# Mutations in a minibinder against cobalt-precorrin-5B (C(1))-methyltransferase

The target was cobalt-precorrin-5B (C(1))-methyltransferase from Falsochrobactrum.

Target sequence: MNDETLPENKTSTETPEEAIGTYATAAAKAALTALITGNFPDPVGIILPDGEVPYFQLAYEGLGEGYAMAGIIRHEDHMQDEPGDSEGTTIISTVFPAPPGSGIIFQAGEGVDETALDPLSRRLTMEICEHICAEYDLPADLVVTISIPQSEAPH

Starting binder sequence: MRRRRLRLRFKTPGEIVAYVLREYPDVELKAAVANVLARSFPRKMSFEEVADEIEEVVEEYERRR

Backbone model:
Amino acid sequence: MNDETLPENKTSTETPEEAIGTYATAAAKAALTALITGNFPDPVGIILPDGEVPYFQLAYEGLGEGYAMAGIIRHEDHMQDEPGDSEGTTIISTVFPAPPGSGIIFQAGEGVDETALDPLSRRLTMEICEHICAEYDLPADLVVTISIPQSEAPH
Amino acid sequence: MRRRRLRLRFKTPGEIVAYVLREYPDVELKAAVANVLARSFPRKMSFEEVADEIEEVVEEYERRR
Repeated sequence: MNDETLPENKTSTETPEEAIGTYATAAAKAALTALITGNFPDPVGIILPDGEVPYFQLAYEGLGEGYAMAGIIRHEDHMQDEPGDSEGTTIISTVFPAPPGSGIIFQAGEGVDETALDPLSRRLTMEICEHICAEYDLPADLVVTISIPQSEAPH
Repeated sequence: MRRRRLRLRFKTPGEIVAYVLREYPDVELKAAVANVLARSFPRKMSFEEVADEIEEVVEEYERRR
């Protein structure tokens, strides 16, 4: 879609990074909720600026003392005919506590650079995390790492 | 930590992560450990593989500082 429409049409803002950012936001919400409550919301829903409330099924959950992570698979019109195999892009958000006064720190993990998360997605993730922390009377001092790992080891 | 294999000391990745992050609270190591855990799911890594990769990450971190 994006390549064939770029040179001729209006200034569209649709990019893969924007779509991935929504998944990273949802995964971060799920991970933070689990870090606080011990339970992952699955599916996890987020309220987008346009008022839509998409829900995401978690493909991966990890929880321990001092971290939580959640993963969501983004399918690119690929049928899921072979469960457990590579079928799309895995977006993983990992949440760690941070020292008091840190605020929310974003880190680019494997497969992610600074341009992979647009400013809107970063702001939405921060607002959601601050809201959740406030609901539980906790300071919003966190490290959030966003990763897009490959399903196969590189050759 | 050199002779003590993480895969022999612990039963789950979460136990290993808790141990490592308590011993080494640096943000750089957090990111490296997070990357091992993140790729473990789509690559369907066994517990032993995850433990060994975290151990390698920690050993590399120790060599650099």

All structures and changes in binding described here were computed predictions, not laboratory measurements.

## R43Q

The binder was changed by R43Q, with no net effect on predicted binding. Arg43, on the binder's second helix, had formed a salt bridge with target Glu110 and a hydrogen bond to the backbone of target Gln150. Glutamine kept the hydrogen bond and lay against target Glu152, while binder Arg39 gained packing with Glu110. The lost salt bridge thus appeared dispensable. The starting design remained the incumbent, the best so far.

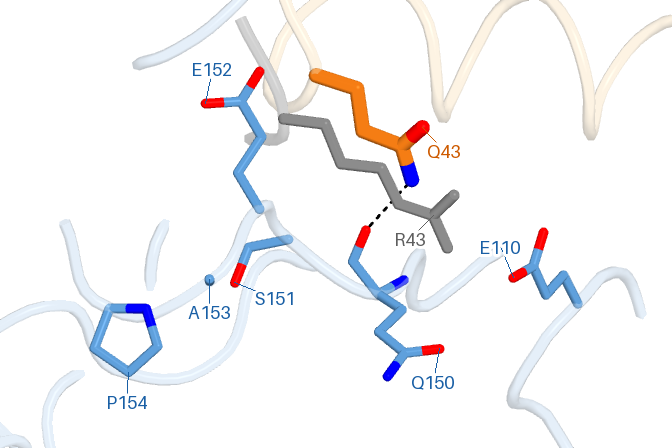
R43Q, with the old side chain in gray, the new in orange, and target residues including Glu110, Gln150 and Glu152 in blue. Dashes in these pictures mark polar contacts in a single prediction; the text goes by what most predictions agree on, which may be fewer bonds.

## R39Q and F41Y

The R39Q/F41Y form was predicted to grip the target less tightly, and was set aside. On the second helix, Gln39 replaced a salt bridge to target Glu110 with a hydrogen bond, while Tyr41 kept the contact with target Tyr60 and added Met69. Either the lost charge pairing or the added hydroxyl could have been responsible.

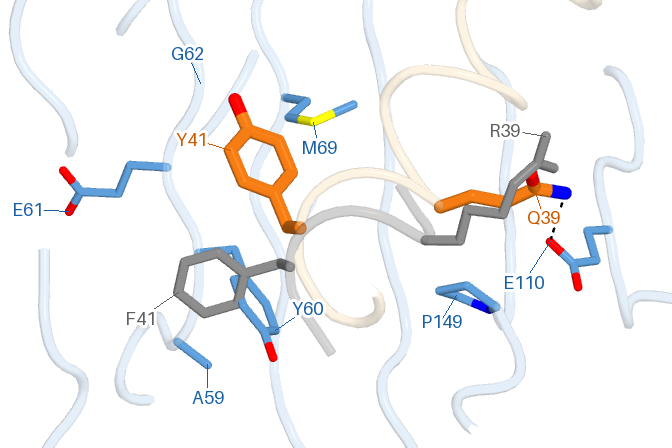
R39Q and F41Y with target Tyr60, Met69 and Glu110.

## V17I and V27P

Relative to the incumbent, V17I with V27P greatly reduced expected binding. Binder Val17, on the first helix, had rested on target Tyr67, and binder Val27, on the second, on target Gln107. The variant could not be placed reliably. Proline lacks a backbone NH and may have disturbed the helix, although crowding by isoleucine could not be excluded.

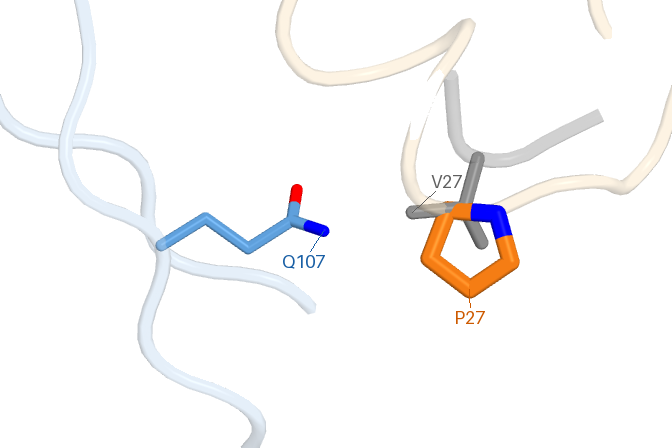
V27P beside target Gln107.

## K44M

The mutation K44M was followed by an impairment of predicted binding. Neither side chain at this binder loop position touched the target consistently, and binder Phe41 gained a contact with target Glu61. The contacts did not explain the loss.

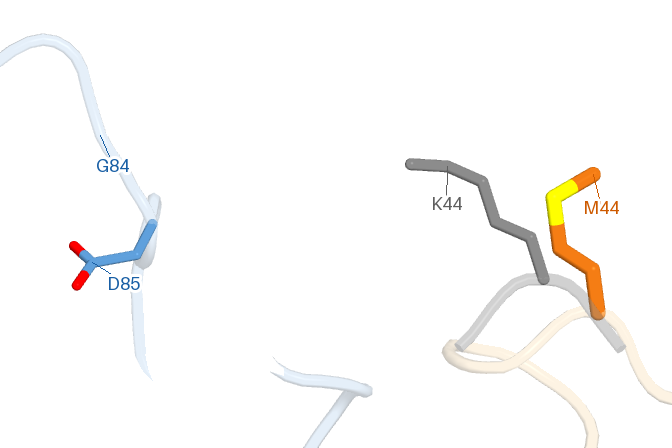
K44M with target Gly84 and Asp85.

## R43K and K44L

The R43K/K44L design held the target far less tightly in the prediction, and no dependable arrangement emerged. Lysine kept the charge of binder Arg43 but lacked the guanidinium group suited to bonding with target Glu110 and Gln150. Since glutamine had been tolerated there, and methionine unfavorable next door, the hydrophobic Leu44 was also a plausible cause.

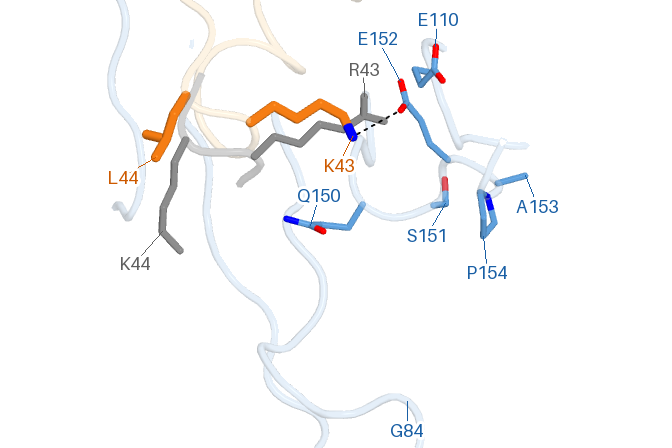
R43K and K44L with target Gly84, Glu110 and Gln150.

## K44H

What K44H did to modelled binding was essentially nothing, and the incumbent stayed. Like lysine, histidine found no lasting partner on the target. This loop position apparently did not need a full positive charge, and may simply have preferred polar side chains.

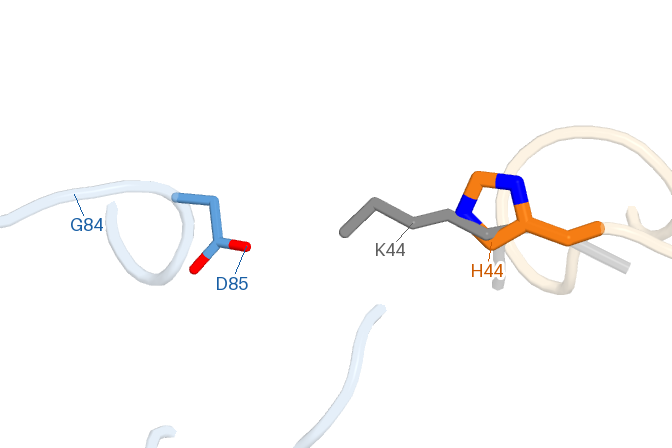
K44H with target Gly84 and Asp85.

## F41A

The binder was changed by F41A, and what followed was an enhancement of predicted binding. Alanine still touched target Tyr60, as the phenyl ring had. Binder Pro42 exchanged target Pro149 and Ser151 for Tyr60, binder Leu37 lost target Met69, and the backbone of binder Ala31 gained a hydrogen bond to target Gln107. Removing the ring may have let the second helix settle better across the target's strands. This design became the incumbent.

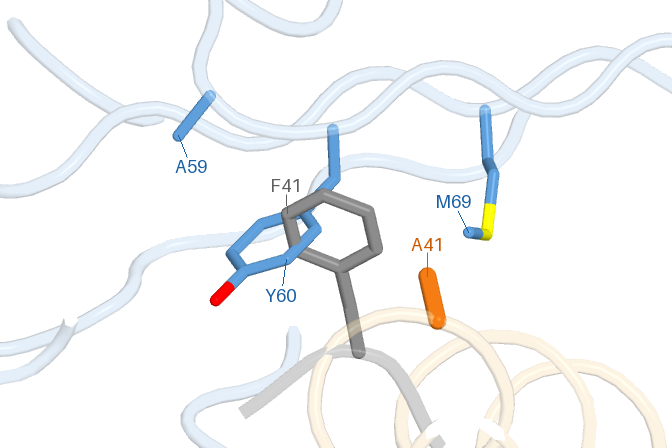
F41A with target Ala59, Tyr60 and Met69.

## K30I and A41W

The K30I/A41W form was computed to grip less tightly than the incumbent. On the second helix, Ile30 retained lysine's contacts with target Phe96 and Val143. Binder Trp41 reached beyond target Tyr60 to Gly62 and Met69, but the backbone of binder Val27 lost a hydrogen bond to target Gln107. Renewed bulk at position 41 may have shifted the helix, though the two mutations were not separated.

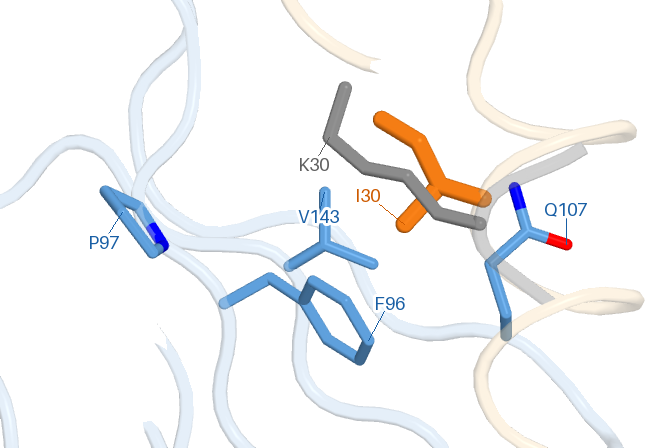
K30I with target Phe96, Pro97, Gln107 and Val143.

## L21Q and N35H

Together, L21Q and N35H sharply reduced predicted binding and left the binder's placement uncertain. Leu21, on the first helix, had lain against target Phe96. Asn35, on the second, had fitted against target Gly109 and Glu110, hydrogen bonding to the Glu110 backbone and to Ser147. Glutamine probably suited the aromatic surface poorly, and histidine may not have matched asparagine's bonding geometry.

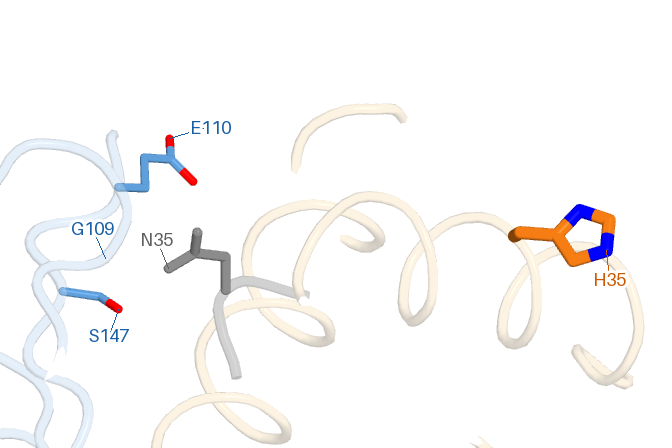
N35H, laid onto the earlier design's pose, with target Gly109, Glu110 and Ser147.

## P42V

The mutation P42V brought an enhancement of modelled binding. Late in the second helix, proline had touched target Tyr60 and Ile92. Valine met Tyr60, Thr90, Pro149 and Ser151, and binder Ala38 also reached Pro149. The branched side chain probably filled this patch better, and a restored backbone NH may have helped the helix. P42V joined F41A in the incumbent.

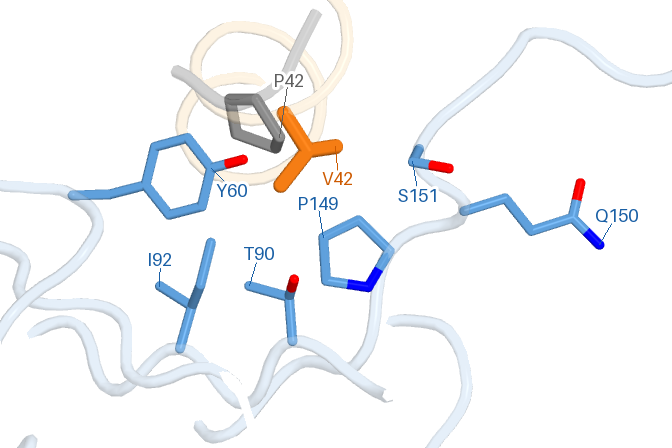
P42V with target Tyr60, Thr90, Ile92, Pro149 and Ser151.

## A34K and R43A

The A34K/R43A form was expected to hold the target far more weakly. Binder Ala34, midway along the second helix, had nestled against target Thr94, Phe96 and Thr145, while binder Arg43 had engaged target Glu110, Gln150, Glu152 and Ala153. The variant sat differently, with neither new residue in sustained contact. A long, charged lysine probably could not fit alanine's space, although losing arginine may have contributed.

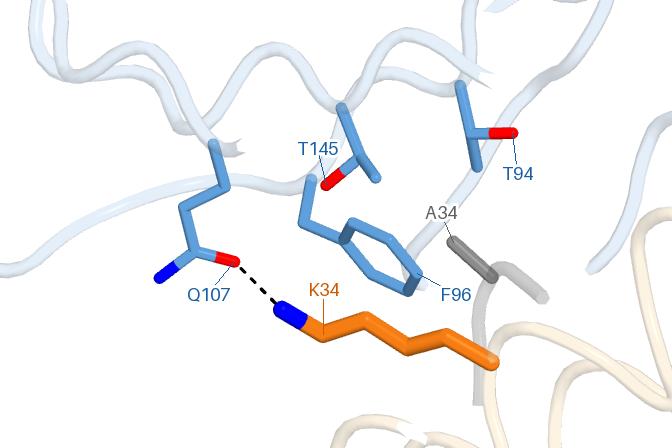
A34K with target Thr94, Phe96, Gln107 and Thr145.

## K30M and A31R

What K30M with A31R did to predicted binding was improve it. Binder Met30 kept the contacts with target Phe96 and Val143, offering these nonpolar groups an uncharged partner. Binder Arg31 lay on target Gln107 as alanine had, bonded to it through its own backbone, and also hydrogen bonded to the backbone of target Ala108. Binder Val27 lost contact with target Ile105 and Val143. Either mutation could have supplied the gain, and both were carried forward.

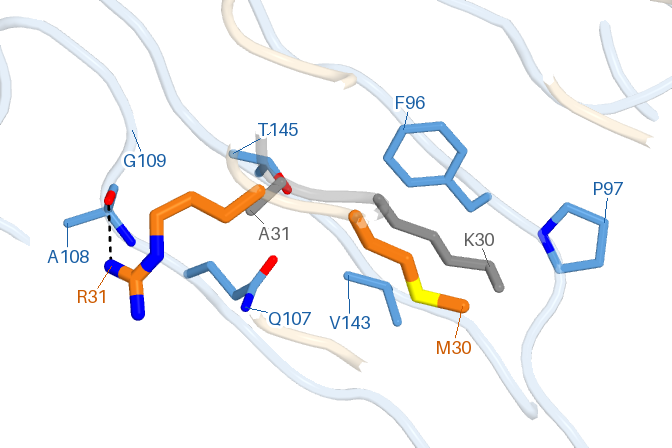
K30M and A31R with target Phe96, Gln107, Ala108 and Val143.

## V33I and S46P

The binder was changed by V33I and S46P, and computed binding was enhanced. On the second helix, Ile33 met target Phe96 as valine had, while binder loop position 46 had no persistent target contact before or after. Isoleucine may have covered the ring more fully, or proline may have stiffened the loop. Both entered the incumbent.

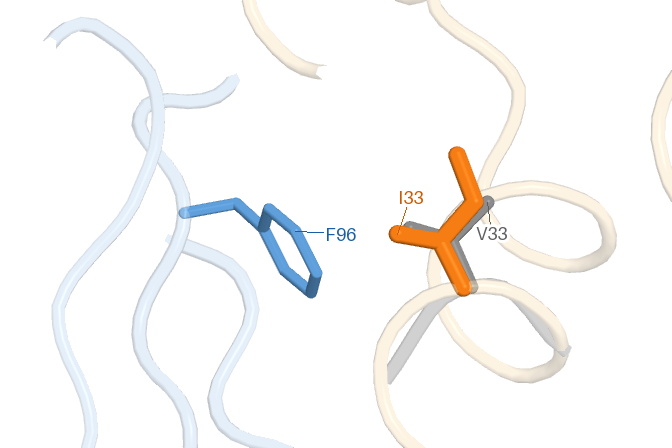
V33I beside target Phe96.

## G14L

The G14L design had a far weaker predicted grip. Gly14, on the first helix, had only grazed the target stretch from Gly64 to Tyr67. Leucine pressed against target Leu63, Gly64 and Tyr67, but binder Val17 and Ile33 lost target Phe96, and binder Ala41 lost target Met69. The added side chain seemed to act as a wedge, gaining local contact at the expense of packing elsewhere.

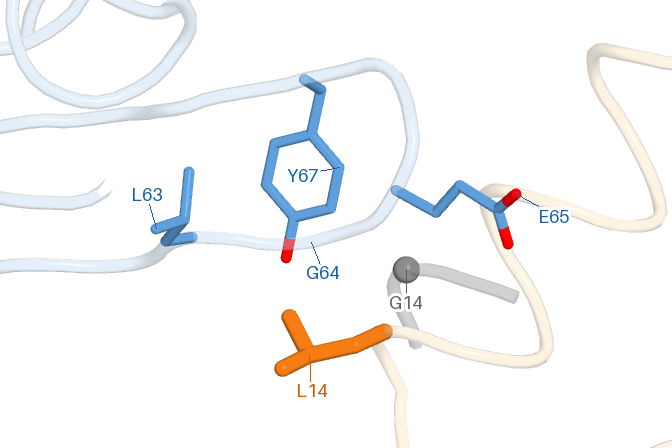
G14L with target Leu63, Gly64, Glu65 and Tyr67.

## G14D and L37W

Relative to the incumbent, G14D with L37W greatly reduced modelled binding. Binder Asp14 only brushed target Leu63, Gly64 and Tyr67, and Trp37, on the second helix, lay on Tyr67 as leucine had. Binder Val17 again lost target Phe96, consistent with a lack of room at position 14, though the larger tryptophan could also have interfered.

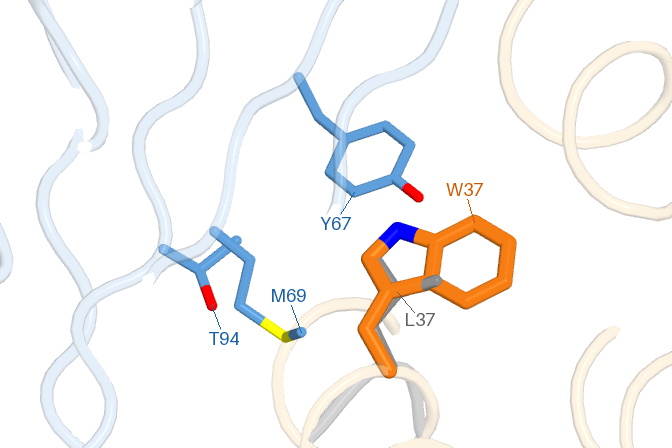
L37W with target Tyr67, Met69 and Thr94.

## E28D

The mutation E28D had no net effect on expected binding and was not retained. Both acids, early in the second helix, made only glancing contact with target Gln107, so shortening the side chain presumably sacrificed little.

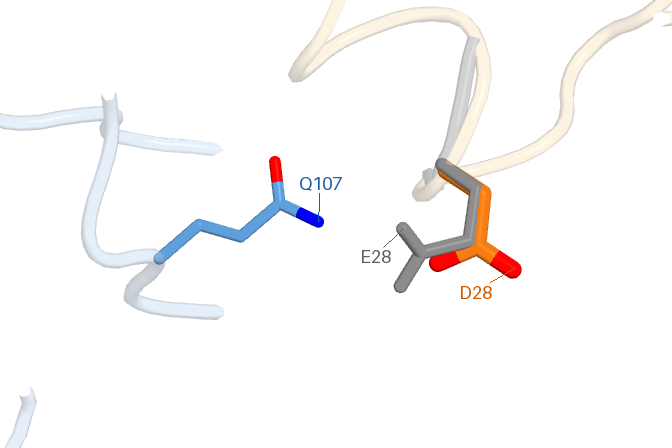
E28D beside target Gln107.

## L37E

The L37E form was predicted to grip the target less tightly. Glutamate preserved leucine's contact with target Tyr67 and added a hydrogen bond to it, but binder Val17 lost target Phe96. The new bond probably did not repay the cost of partly withdrawing a carboxylate from water.

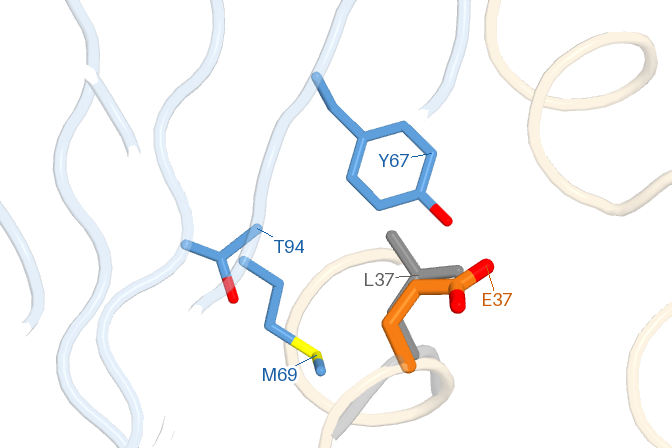
L37E with target Tyr67, Met69 and Thr94.

## E28R

E28R did essentially nothing to computed binding, and the incumbent stood. Arginine, like glutamate, only skimmed target Gln107. Tolerance of both shortening and charge reversal suggested that binder position 28 contributed little to recognition.

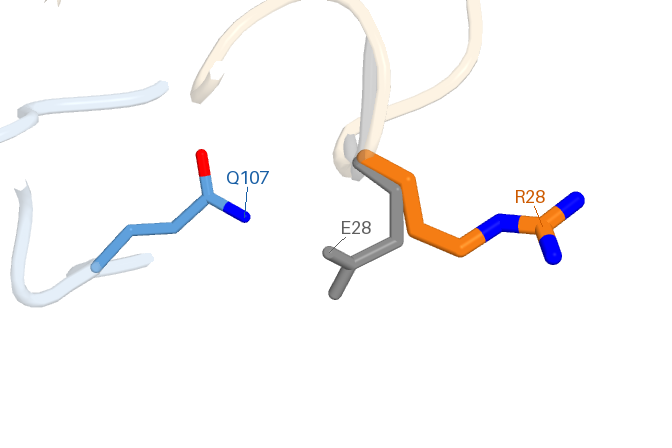
E28R beside target Gln107.

## The final design

The best design carried K30M, A31R, V33I, F41A, P42V and S46P. It was predicted to bind far better than the starting binder, with a confidently modelled interface.

Final binder sequence: MRRRRLRLRFKTPGEIVAYVLREYPDVELMRAIANVLARSAVRKMPFEEVADEIEEVVEEYERRR

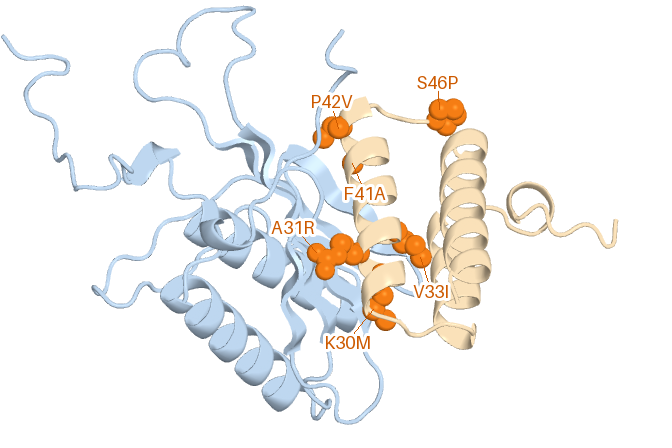
The final complex, with the target in pale blue, the binder in pale orange and the mutated side chains as orange spheres.

## What the target wants from a binder

The predictions favored a helix laid closely across the target's strands, with nonpolar side chains meeting its aromatic residues. Binder Val17, Leu21, Met30, Ile33 and Ala34 surrounded target Phe96, while binder Val17 and Leu37 covered target Tyr67. At target Tyr60, binder position 41 did better with alanine than phenylalanine, and position 42 with valine than proline. Glycine was favored at binder position 14 and, on less direct evidence, alanine at 34.

Polar contacts bordered this core. Binder Arg31 engaged target Gln107, Ala108 and Glu114, binder Asn35 and Arg39 held target Glu110, and binder Arg22 paired with target Glu65, although none was tested alone. Either arginine or glutamine at binder position 43 could bond to the backbone of target Gln150, and binder position 28 accepted either charge.

The predictions disfavored bulk at binder positions 14 and 41, an acid at 37 and methionine at 44. Paired mutations also cast suspicion on Gln21, Pro27, Lys34, His35, Gln39 and Leu44 in the binder. Extra contacts at one position did not ensure better predicted binding, particularly when others were lost elsewhere.